Target, host attachment protein: MDKMKVGTGDWVVVCDGRKALILENIGDSMFPNLHTKEVHEHENERTSAQGADAPGSVQQSFGQARSSVEQTDWHDQAERAFLKQIADRLHHAVLSGETKAVTMVASPRALGMIRADYSDAVRKVLHGEVHKDLVKLPVYEIEKQLLA

Starting minibinder: MEIKLEEEEDEEQNKGDRRRVAKIEEDGKVKYIAYLREYDGKIRIQLWKGKKPVKSKQEKAEFTKENNKKLVEEVLKEVEQ

The two are predicted to dock like this:
Amino acid sequence: MDKMKVGTGDWVVVCDGRKALILENIGDSMFPNLHTKEVHEHENERTSAQGADAPGSVQQSFGQARSSVEQTDWHDQAERAFLKQIADRLHHAVLSGETKAVTMVASPRALGMIRADYSDAVRKVLHGEVHKDLVKLPVYEIEKQLLA
Amino acid sequence: MEIKLEEEEDEEQNKGDRRRVAKIEEDGKVKYIAYLREYDGKIRIQLWKGKKPVKSKQEKAEFTKENNKKLVEEVLKEVEQ
Repeated sequence: MDKMKVGTGDWVVVCDGRKALILENIGDSMFPNLHTKEVHEHENERTSAQGADAPGSVQQSFGQARSSVEQTDWHDQAERAFLKQIADRLHHAVLSGETKAVTMVASPRALGMIRADYSDAVRKVLHGEVHKDLVKLPVYEIEKQLLA
Repeated sequence: MEIKLEEEEDEEQNKGDRRRVAKIEEDGKVKYIAYLREYDGKIRIQLWKGKKPVKSKQEKAEFTKENNKKLVEEVLKEVEQ
């Protein structure tokens, strides 16, 4: 059971490879109140870019397998780029004093991707990780899943 | 002191979840801010003085402006004596 405690002003960042919710506890540890500060959403713009799934016959493909590999690579790159943007946002937030404590909530895969991009400043304020994919839930449901 | 209640904007992430902000003014200056939210059939409140959280409370009551204001008044009385 991964119930967590949050202090006043703590950030809870709930994300996957395409969307992130930056939540702040404006309550206290006894009566938490997660308030949405930021919503970051990247609609996987690599799919609409000039990758292997571009329409038409401008460039002849070498078969289905090659096209699938190129599309998978673009999806992975887009997700890594998005998560790097989130890590950079957290770095800025810590340096500017917007927060002093962060908990990350994401799937093991997403957490694995973003860890490489944490700055030393972010790592110092990282109080924990919760391995749950909750970003599509309303905040009220996220609170029920995470808090006591 | 004068209590001014405001609705928070309804965001998709807050759908189905009621929230209000109370600004408590004295002599035209905001002295306290109270964050109110509906939680599981209760009203949850956190009172702030400047950047300092000073009081939290939860009570079983319907989330109405009248009940929100009553709870703000109760918490202020406890903080002010």

All structures and binding effects described here come from computation rather than measurement.

## Trial 1: positions 48 and 53

Tyrosine in place of Trp48, with leucine in place of Pro53, in the binder's fourth and fifth strands is predicted to favor binding. Like the tryptophan, Tyr48 lies against target Ile26 and hydrogen-bonds to its backbone, though the smaller ring gives up target Thr8. Leu53 keeps proline's contact with Thr8 and also reaches target Gly27. Nearby, binder Gln46 gains hydrogen bonds to target Asn33 and the Phe31 backbone. Either substitution could be responsible, and both enter the parent sequence, the best design so far.

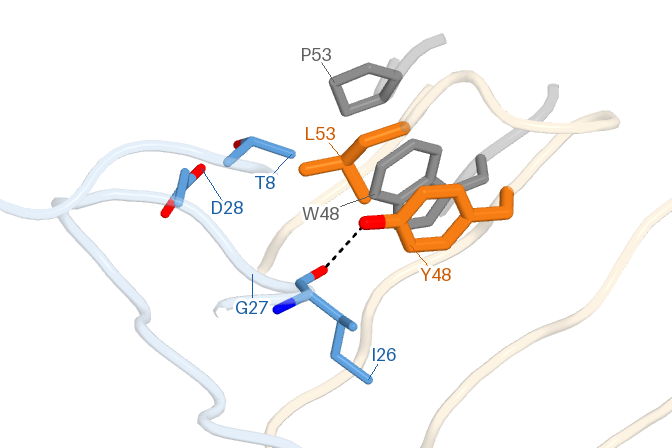
Tyr48 and Leu53 near target Thr8, Ile26, Gly27 and Asp28, with old side chains gray, new ones orange and target residues blue. Here and below, any dashes link polar atoms that lie close in one sampled model; only those that persist from model to model count as bonds in the text.

## Trial 2: positions 46 and 56

In the variant with arginine in place of Gln46 and tryptophan in place of Ser56, the predicted bond with the target is much weaker than in the parent sequence. No reliable binding arrangement emerges. In the parent, Gln46 fits against target Ile26 and Gly27, and Ser56 hydrogen-bonds to target Asp28. Either larger side chain might crowd this target loop.

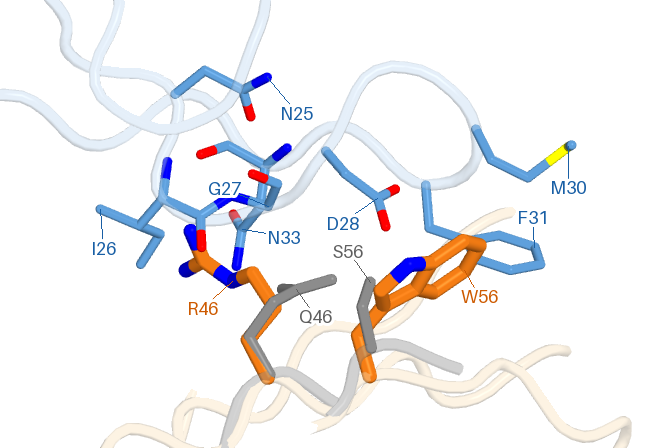
Arg46 and Trp56, laid onto the parent's pose, near target Ile26, Asp28, Phe31 and Asn33.

## Trial 3: positions 30, 46 and 72

With isoleucine in place of Val30, phenylalanine in place of Gln46 and threonine in place of Val72, the binder is expected to grip the target about as tightly as before. Positions 30 and 72 make no lasting target contact in either form. Phe46 trades glutamine's hydrogen bonds for packing against target Gly27, Phe31 and Asn33, possibly an even exchange. The parent stays unchanged.

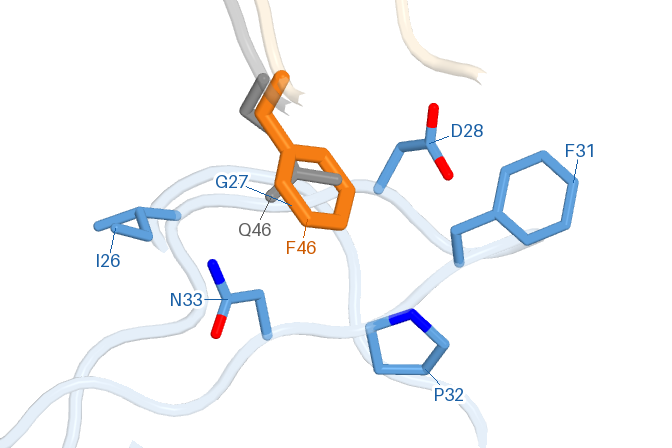
Phenylalanine in place of Gln46, near target Gly27, Phe31 and Asn33.

## Trial 4: positions 9, 12 and 46

The predicted effect of asparagine in place of Glu9, glutamine in place of Glu12 and phenylalanine in place of Gln46, judged against the parent sequence, is an improvement. Phe46 sits as in trial 3, and position 9 stays off the target. Where Glu12 had no stable contact, Gln12 rests against target Leu21, Thr36 and Val39 and forms a backbone-to-backbone hydrogen bond with Val139.

Binder Asp10 also gains a hydrogen bond to target Thr36, binder Asn14 meets target Pro138, and binder Asp40 forms a salt bridge with target Lys144. Removing negative charge may let the binder's loop settle onto a largely nonpolar patch, although no substitution is tested alone. All three are carried forward.

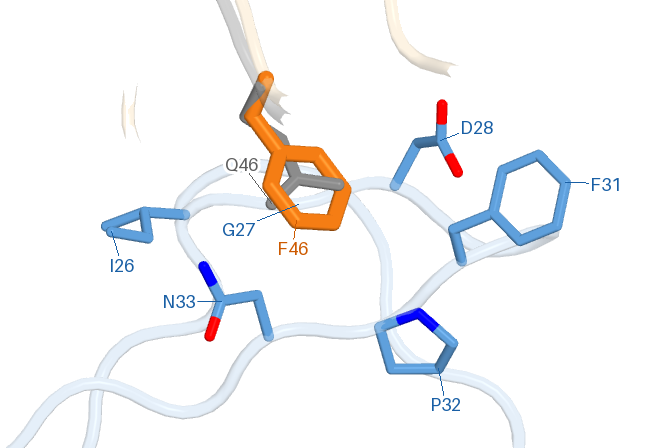
Phenylalanine in place of Gln46, beside the target loop spanning Ile26 to Asn33.

## Trial 5: positions 8 and 17

Carrying asparagine in place of Glu8 and isoleucine in place of Asp17, the modelled complex appears far less stable than the parent's. Asn8 only grazes target His35, to which Glu8 hydrogen-bonded, while Ile17 still touches target Tyr140. The binder's loop seems to shift: Gln13 picks up target His35 and Thr36, but Asp10 loses Thr36, and Gln12 loses Leu21 and Thr36.

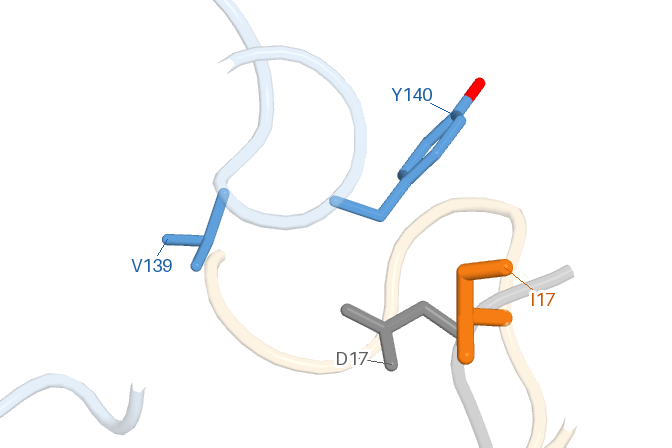
Isoleucine in place of Asp17, near target Val139 and Tyr140.

## Trial 6: position 76

Isoleucine in place of Leu76, in the binder's helix, has a roughly neutral predicted influence on binding. Neither residue holds a contact with the target, so little effect is expected from exchanging these similar hydrophobic side chains. The parent keeps leucine.

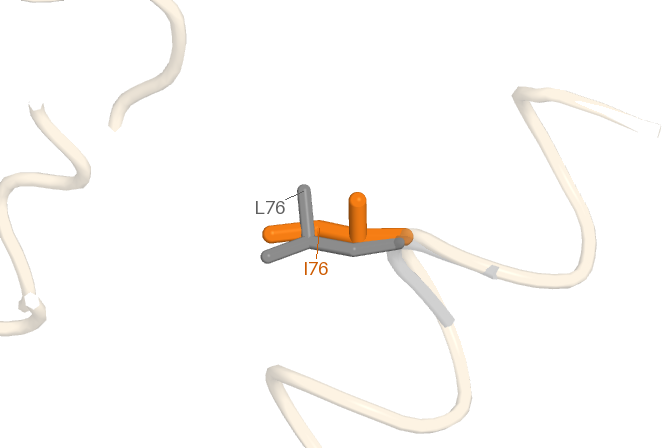
Isoleucine in place of Leu76, with no target residue close enough to draw.

## Trial 7: position 53

In the variant with valine in place of Leu53, the computed bond with the target is far weaker than in the parent sequence. The binder no longer finds a convincing position. Leu53 spans target Thr8, Gly27 and Asp28, and valine, shorter and branched nearer the backbone, may fit that surface poorly. Length is probably not the whole explanation, since the starting design docks with proline here.

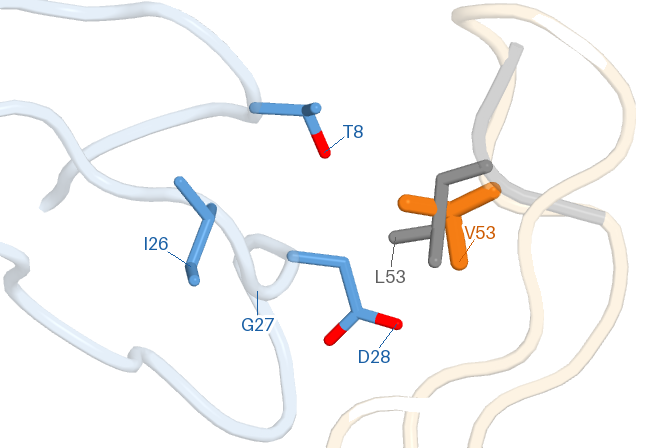
Valine in place of Leu53, near target Thr8, Gly27 and Asp28.

## Trial 8: position 13

The form of the binder with leucine in place of Gln13 is predicted to grip the target more tightly. In the parent, this loop glutamine only brushes target Pro138. Leucine settles against target Val139, a nonpolar pairing that plausibly steadies the loop. Binder Arg37 also gains packing with target Asn33, and binder Tyr39 a hydrogen bond to target Lys144. Leu13 joins the parent sequence.

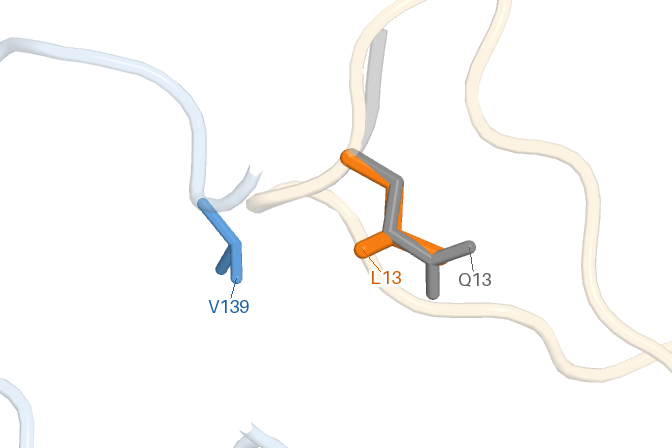
Leucine in place of Gln13, beside target Val139.

## Trial 9: position 46

The computed effect of methionine in place of Phe46, judged against the parent sequence, is a large reduction in binding. Methionine touches the same target residues, Gly27, Phe31 and Asn33, so local contacts do not explain the result. Farther away, binder Asp10 loses target Thr36, and binder Gln12 loses target Leu21 and Val39. A rigid ring may position the binder better than a flexible chain does.

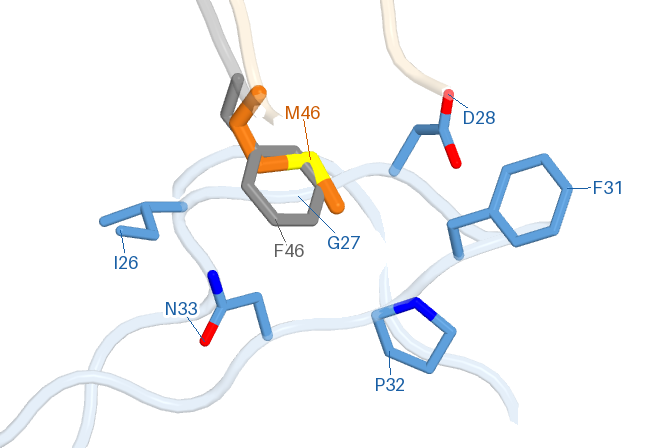
Methionine in place of Phe46, near target Gly27, Phe31 and Asn33.

## Trial 10: positions 8, 12 and 17

Carrying valine in place of Glu8, alanine in place of Gln12 and glutamate in place of Asp17, the predicted complex appears much less stable than the parent's. Glu17 stays against target Tyr140, and Val8 loses only a faint touch on target His35. Ala12 retains none of glutamine's contacts, even the backbone hydrogen bond, and binder Asp10 and Leu13 also let go. Shortening residue 12 is a plausible cause, though it is not isolated.

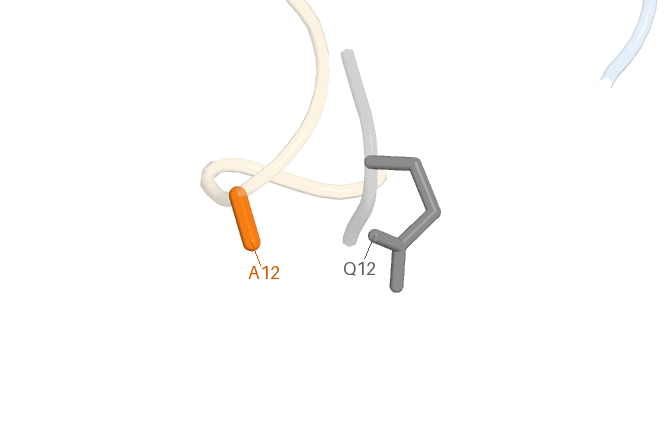
Alanine in place of Gln12, with the parent laid onto the new pose and no target residue close enough to draw.

## Trial 11: positions 17, 46 and 58

Methionine in place of Asp17, valine in place of Phe46 and serine in place of Gln58, all within the binding region, are together predicted to disfavor binding strongly. Met17 and Ser58 keep their respective target partners, Tyr140 and Phe31. Val46 just skims target Ile26 and Gly27, no longer reaching Phe31 or Asn33, and binder Gln12 loses target Val39 and Val139. Valine may be too small here, but the other substitutions could contribute.

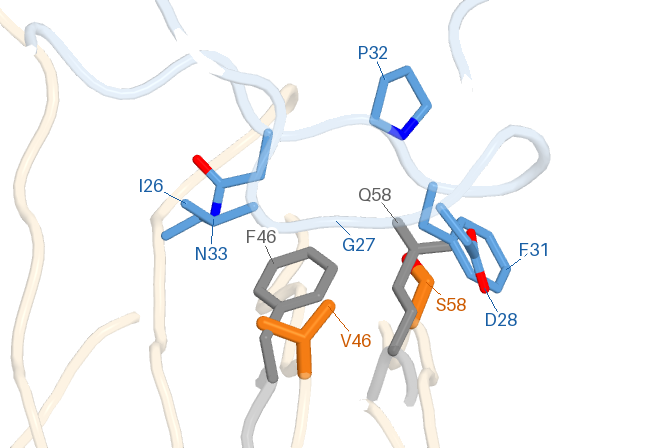
Valine in place of Phe46 and serine in place of Gln58, near target Ile26, Gly27 and Phe31.

## Trial 12: positions 10, 13 and 53

In the variant with serine in place of Asp10, methionine in place of Leu13 and asparagine in place of Leu53, the bond with the target is expected to be much weaker than in the parent sequence. Its placement on the target is uncertain. Each replaced residue had a role: Asp10 at target Thr36, Leu13 at Val139, and Leu53 at Thr8, Gly27 and Asp28. Polar asparagine may be a poor stand-in for leucine, but the causes cannot be separated.

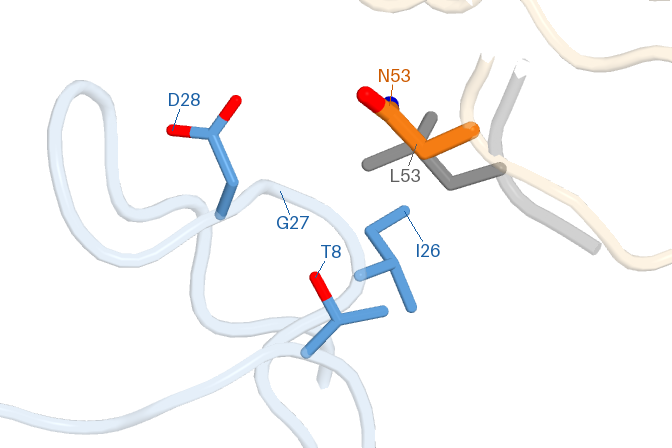
Asparagine in place of Leu53, near target Thr8, Gly27 and Asp28.

## Trial 13: position 37

With lysine in place of Arg37, in its third strand, the binder is predicted to grip the target far less tightly. Lysine preserves the hydrogen bond to target Asn33 and the salt bridge with target Glu143, but not the packing against Asn33. Binder Asp10, Gln12 and Asn14 also lose contacts. Positive charge alone seems insufficient, and arginine's broad, flat guanidinium group may help set the binder's orientation.

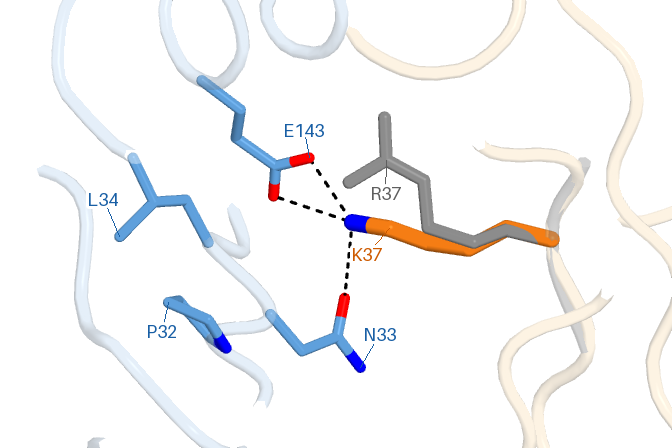
Lysine in place of Arg37, with the parent laid onto the new pose, near target Asn33 and Glu143.

## Trial 14: positions 5, 10 and 12

The modelled effect of phenylalanine in place of Leu5, asparagine in place of Asp10 and glutamate in place of Gln12, judged against the parent sequence, is a steep reduction in binding. Position 5 remains out of contact. Asn10 and Glu12 hold none of their predecessors' contacts, and binder Leu13 and Asn14 leave target Val139 and Pro138. Glu12 was also unengaged before trial 4, suggesting that negative charge suits this spot poorly.

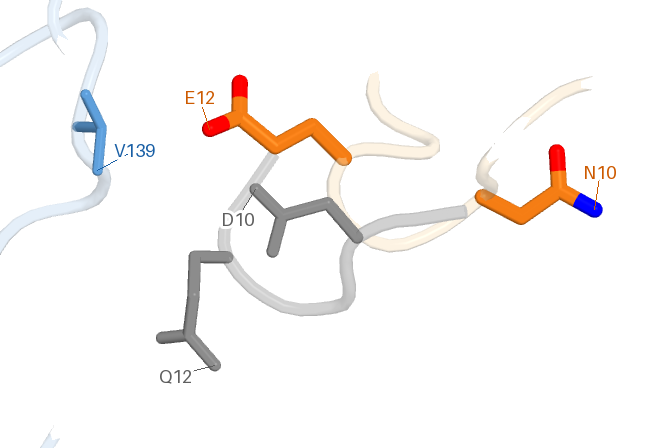
Glutamate in place of Gln12 and asparagine in place of Asp10, with the parent laid onto the new pose, near target Val139.

## Trial 15: positions 10, 17 and 40

Carrying tyrosine in place of Asp10, leucine in place of Asp17 and phenylalanine in place of Asp40, the computed complex appears far less stable than the parent's. Tyr10 loses the hydrogen bond to target Thr36. Leu17 and Phe40 still touch target Tyr140, but phenylalanine cannot reproduce Asp40's hydrogen bond to that residue or its salt bridge with target Lys144. Binder Gln12 and Leu13 also release target Val139. Nonpolar bulk seems not to repay the lost polar interactions.

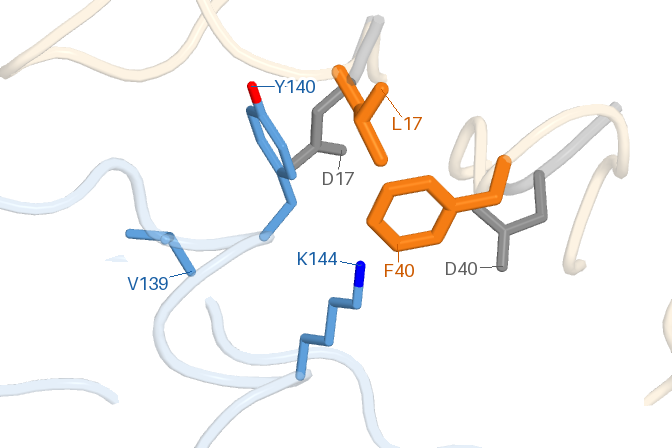
Phenylalanine in place of Asp40 and leucine in place of Asp17, near target Val139, Tyr140 and Lys144.

## Trial 16: position 35

Phenylalanine in place of Tyr35, within the binding region, is expected to have an essentially neutral influence on binding. Either ring lies against target Ile26, so the hydroxyl appears dispensable. The parent keeps tyrosine.

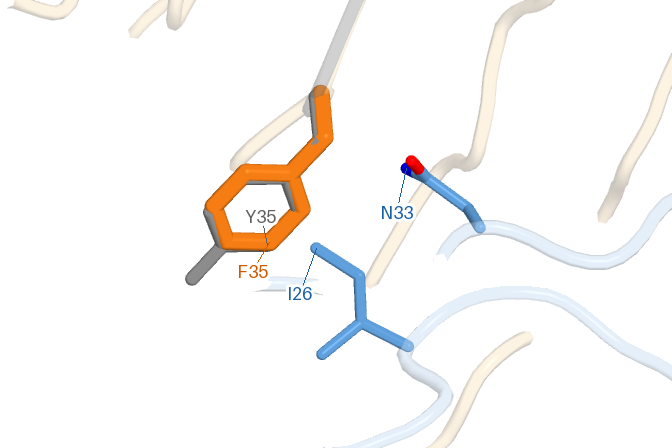
Phenylalanine in place of Tyr35, near target Ile26 and Asn33.

## Trial 17: position 37

In the variant with leucine in place of Arg37, the predicted bond with the target is much weaker than in the parent sequence. No dependable docking is found. Leucine's side chain can neither hydrogen-bond to target Asn33 nor pair with target Glu143. Taken with the lysine result, this suggests that the site needs arginine's shape as well as its polar chemistry.

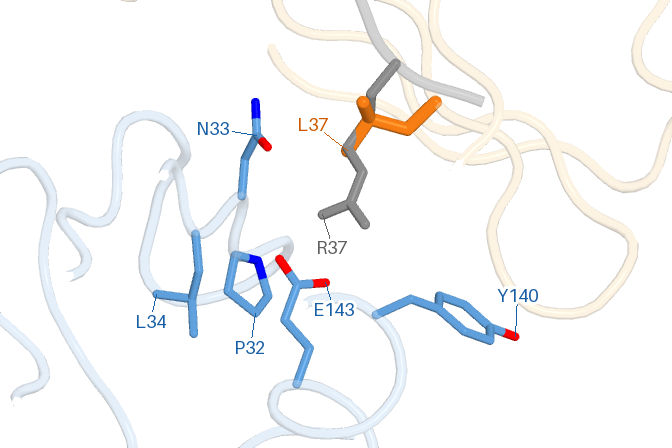
Leucine in place of Arg37, near target Asn33 and Glu143.

## What the predictions favor

The best design overall comes from trial 8 and carries Asn9, Gln12, Leu13, Phe46, Tyr48 and Leu53. It is predicted to bind far better than the starting minibinder, with a confidently modelled interface.

Final sequence: MEIKLEEENDEQLNKGDRRRVAKIEEDGKVKYIAYLREYDGKIRIFLYKGKKLVKSKQEKAEFTKENNKKLVEEVLKEVEQ

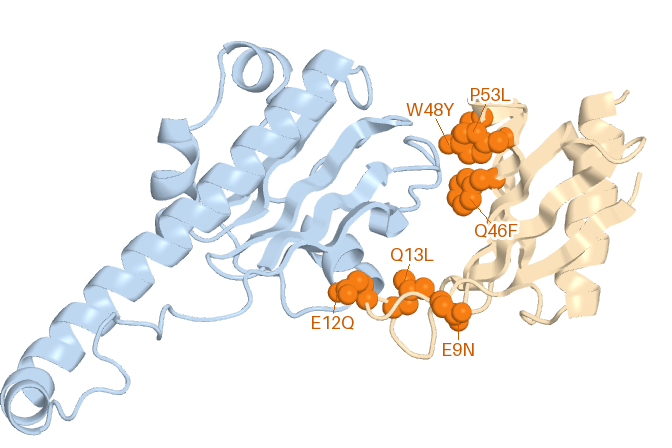
The final complex, with the target pale blue, the binder pale orange and side chains that differ from the start as orange spheres.

Along the target's Ile26 to Asn33 loop, the predictions favor aromatic rings at binder positions 35, 46 and 48, with leucine at 53. Binder Arg19, Arg44, Ser56 and Gln58 complete this surface, though none is tested alone. Position 37 calls for arginine, linking target Asn33 to Glu143.

In the binder's long loop, the predictions favor uncharged glutamine at 12, against target Leu21, Thr36 and Val39, and hydrophobic leucine at 13, against target Val139. They also support keeping aspartate at binder positions 10, 17 and 40, facing target Thr36, Tyr140 and Lys144, although that evidence comes only from combined substitutions.

The clearest substitutions to avoid are lysine or leucine at 37, methionine at 46 and valine at 53, each sharply lowering predicted binding on its own. Alanine or glutamate at 12, arginine or valine at 46 and tryptophan at 56 are suspect. Even a conservative substitution that keeps its local contacts can loosen the binder's long loop, which comes partly away from the target in many of the variants predicted to bind less well.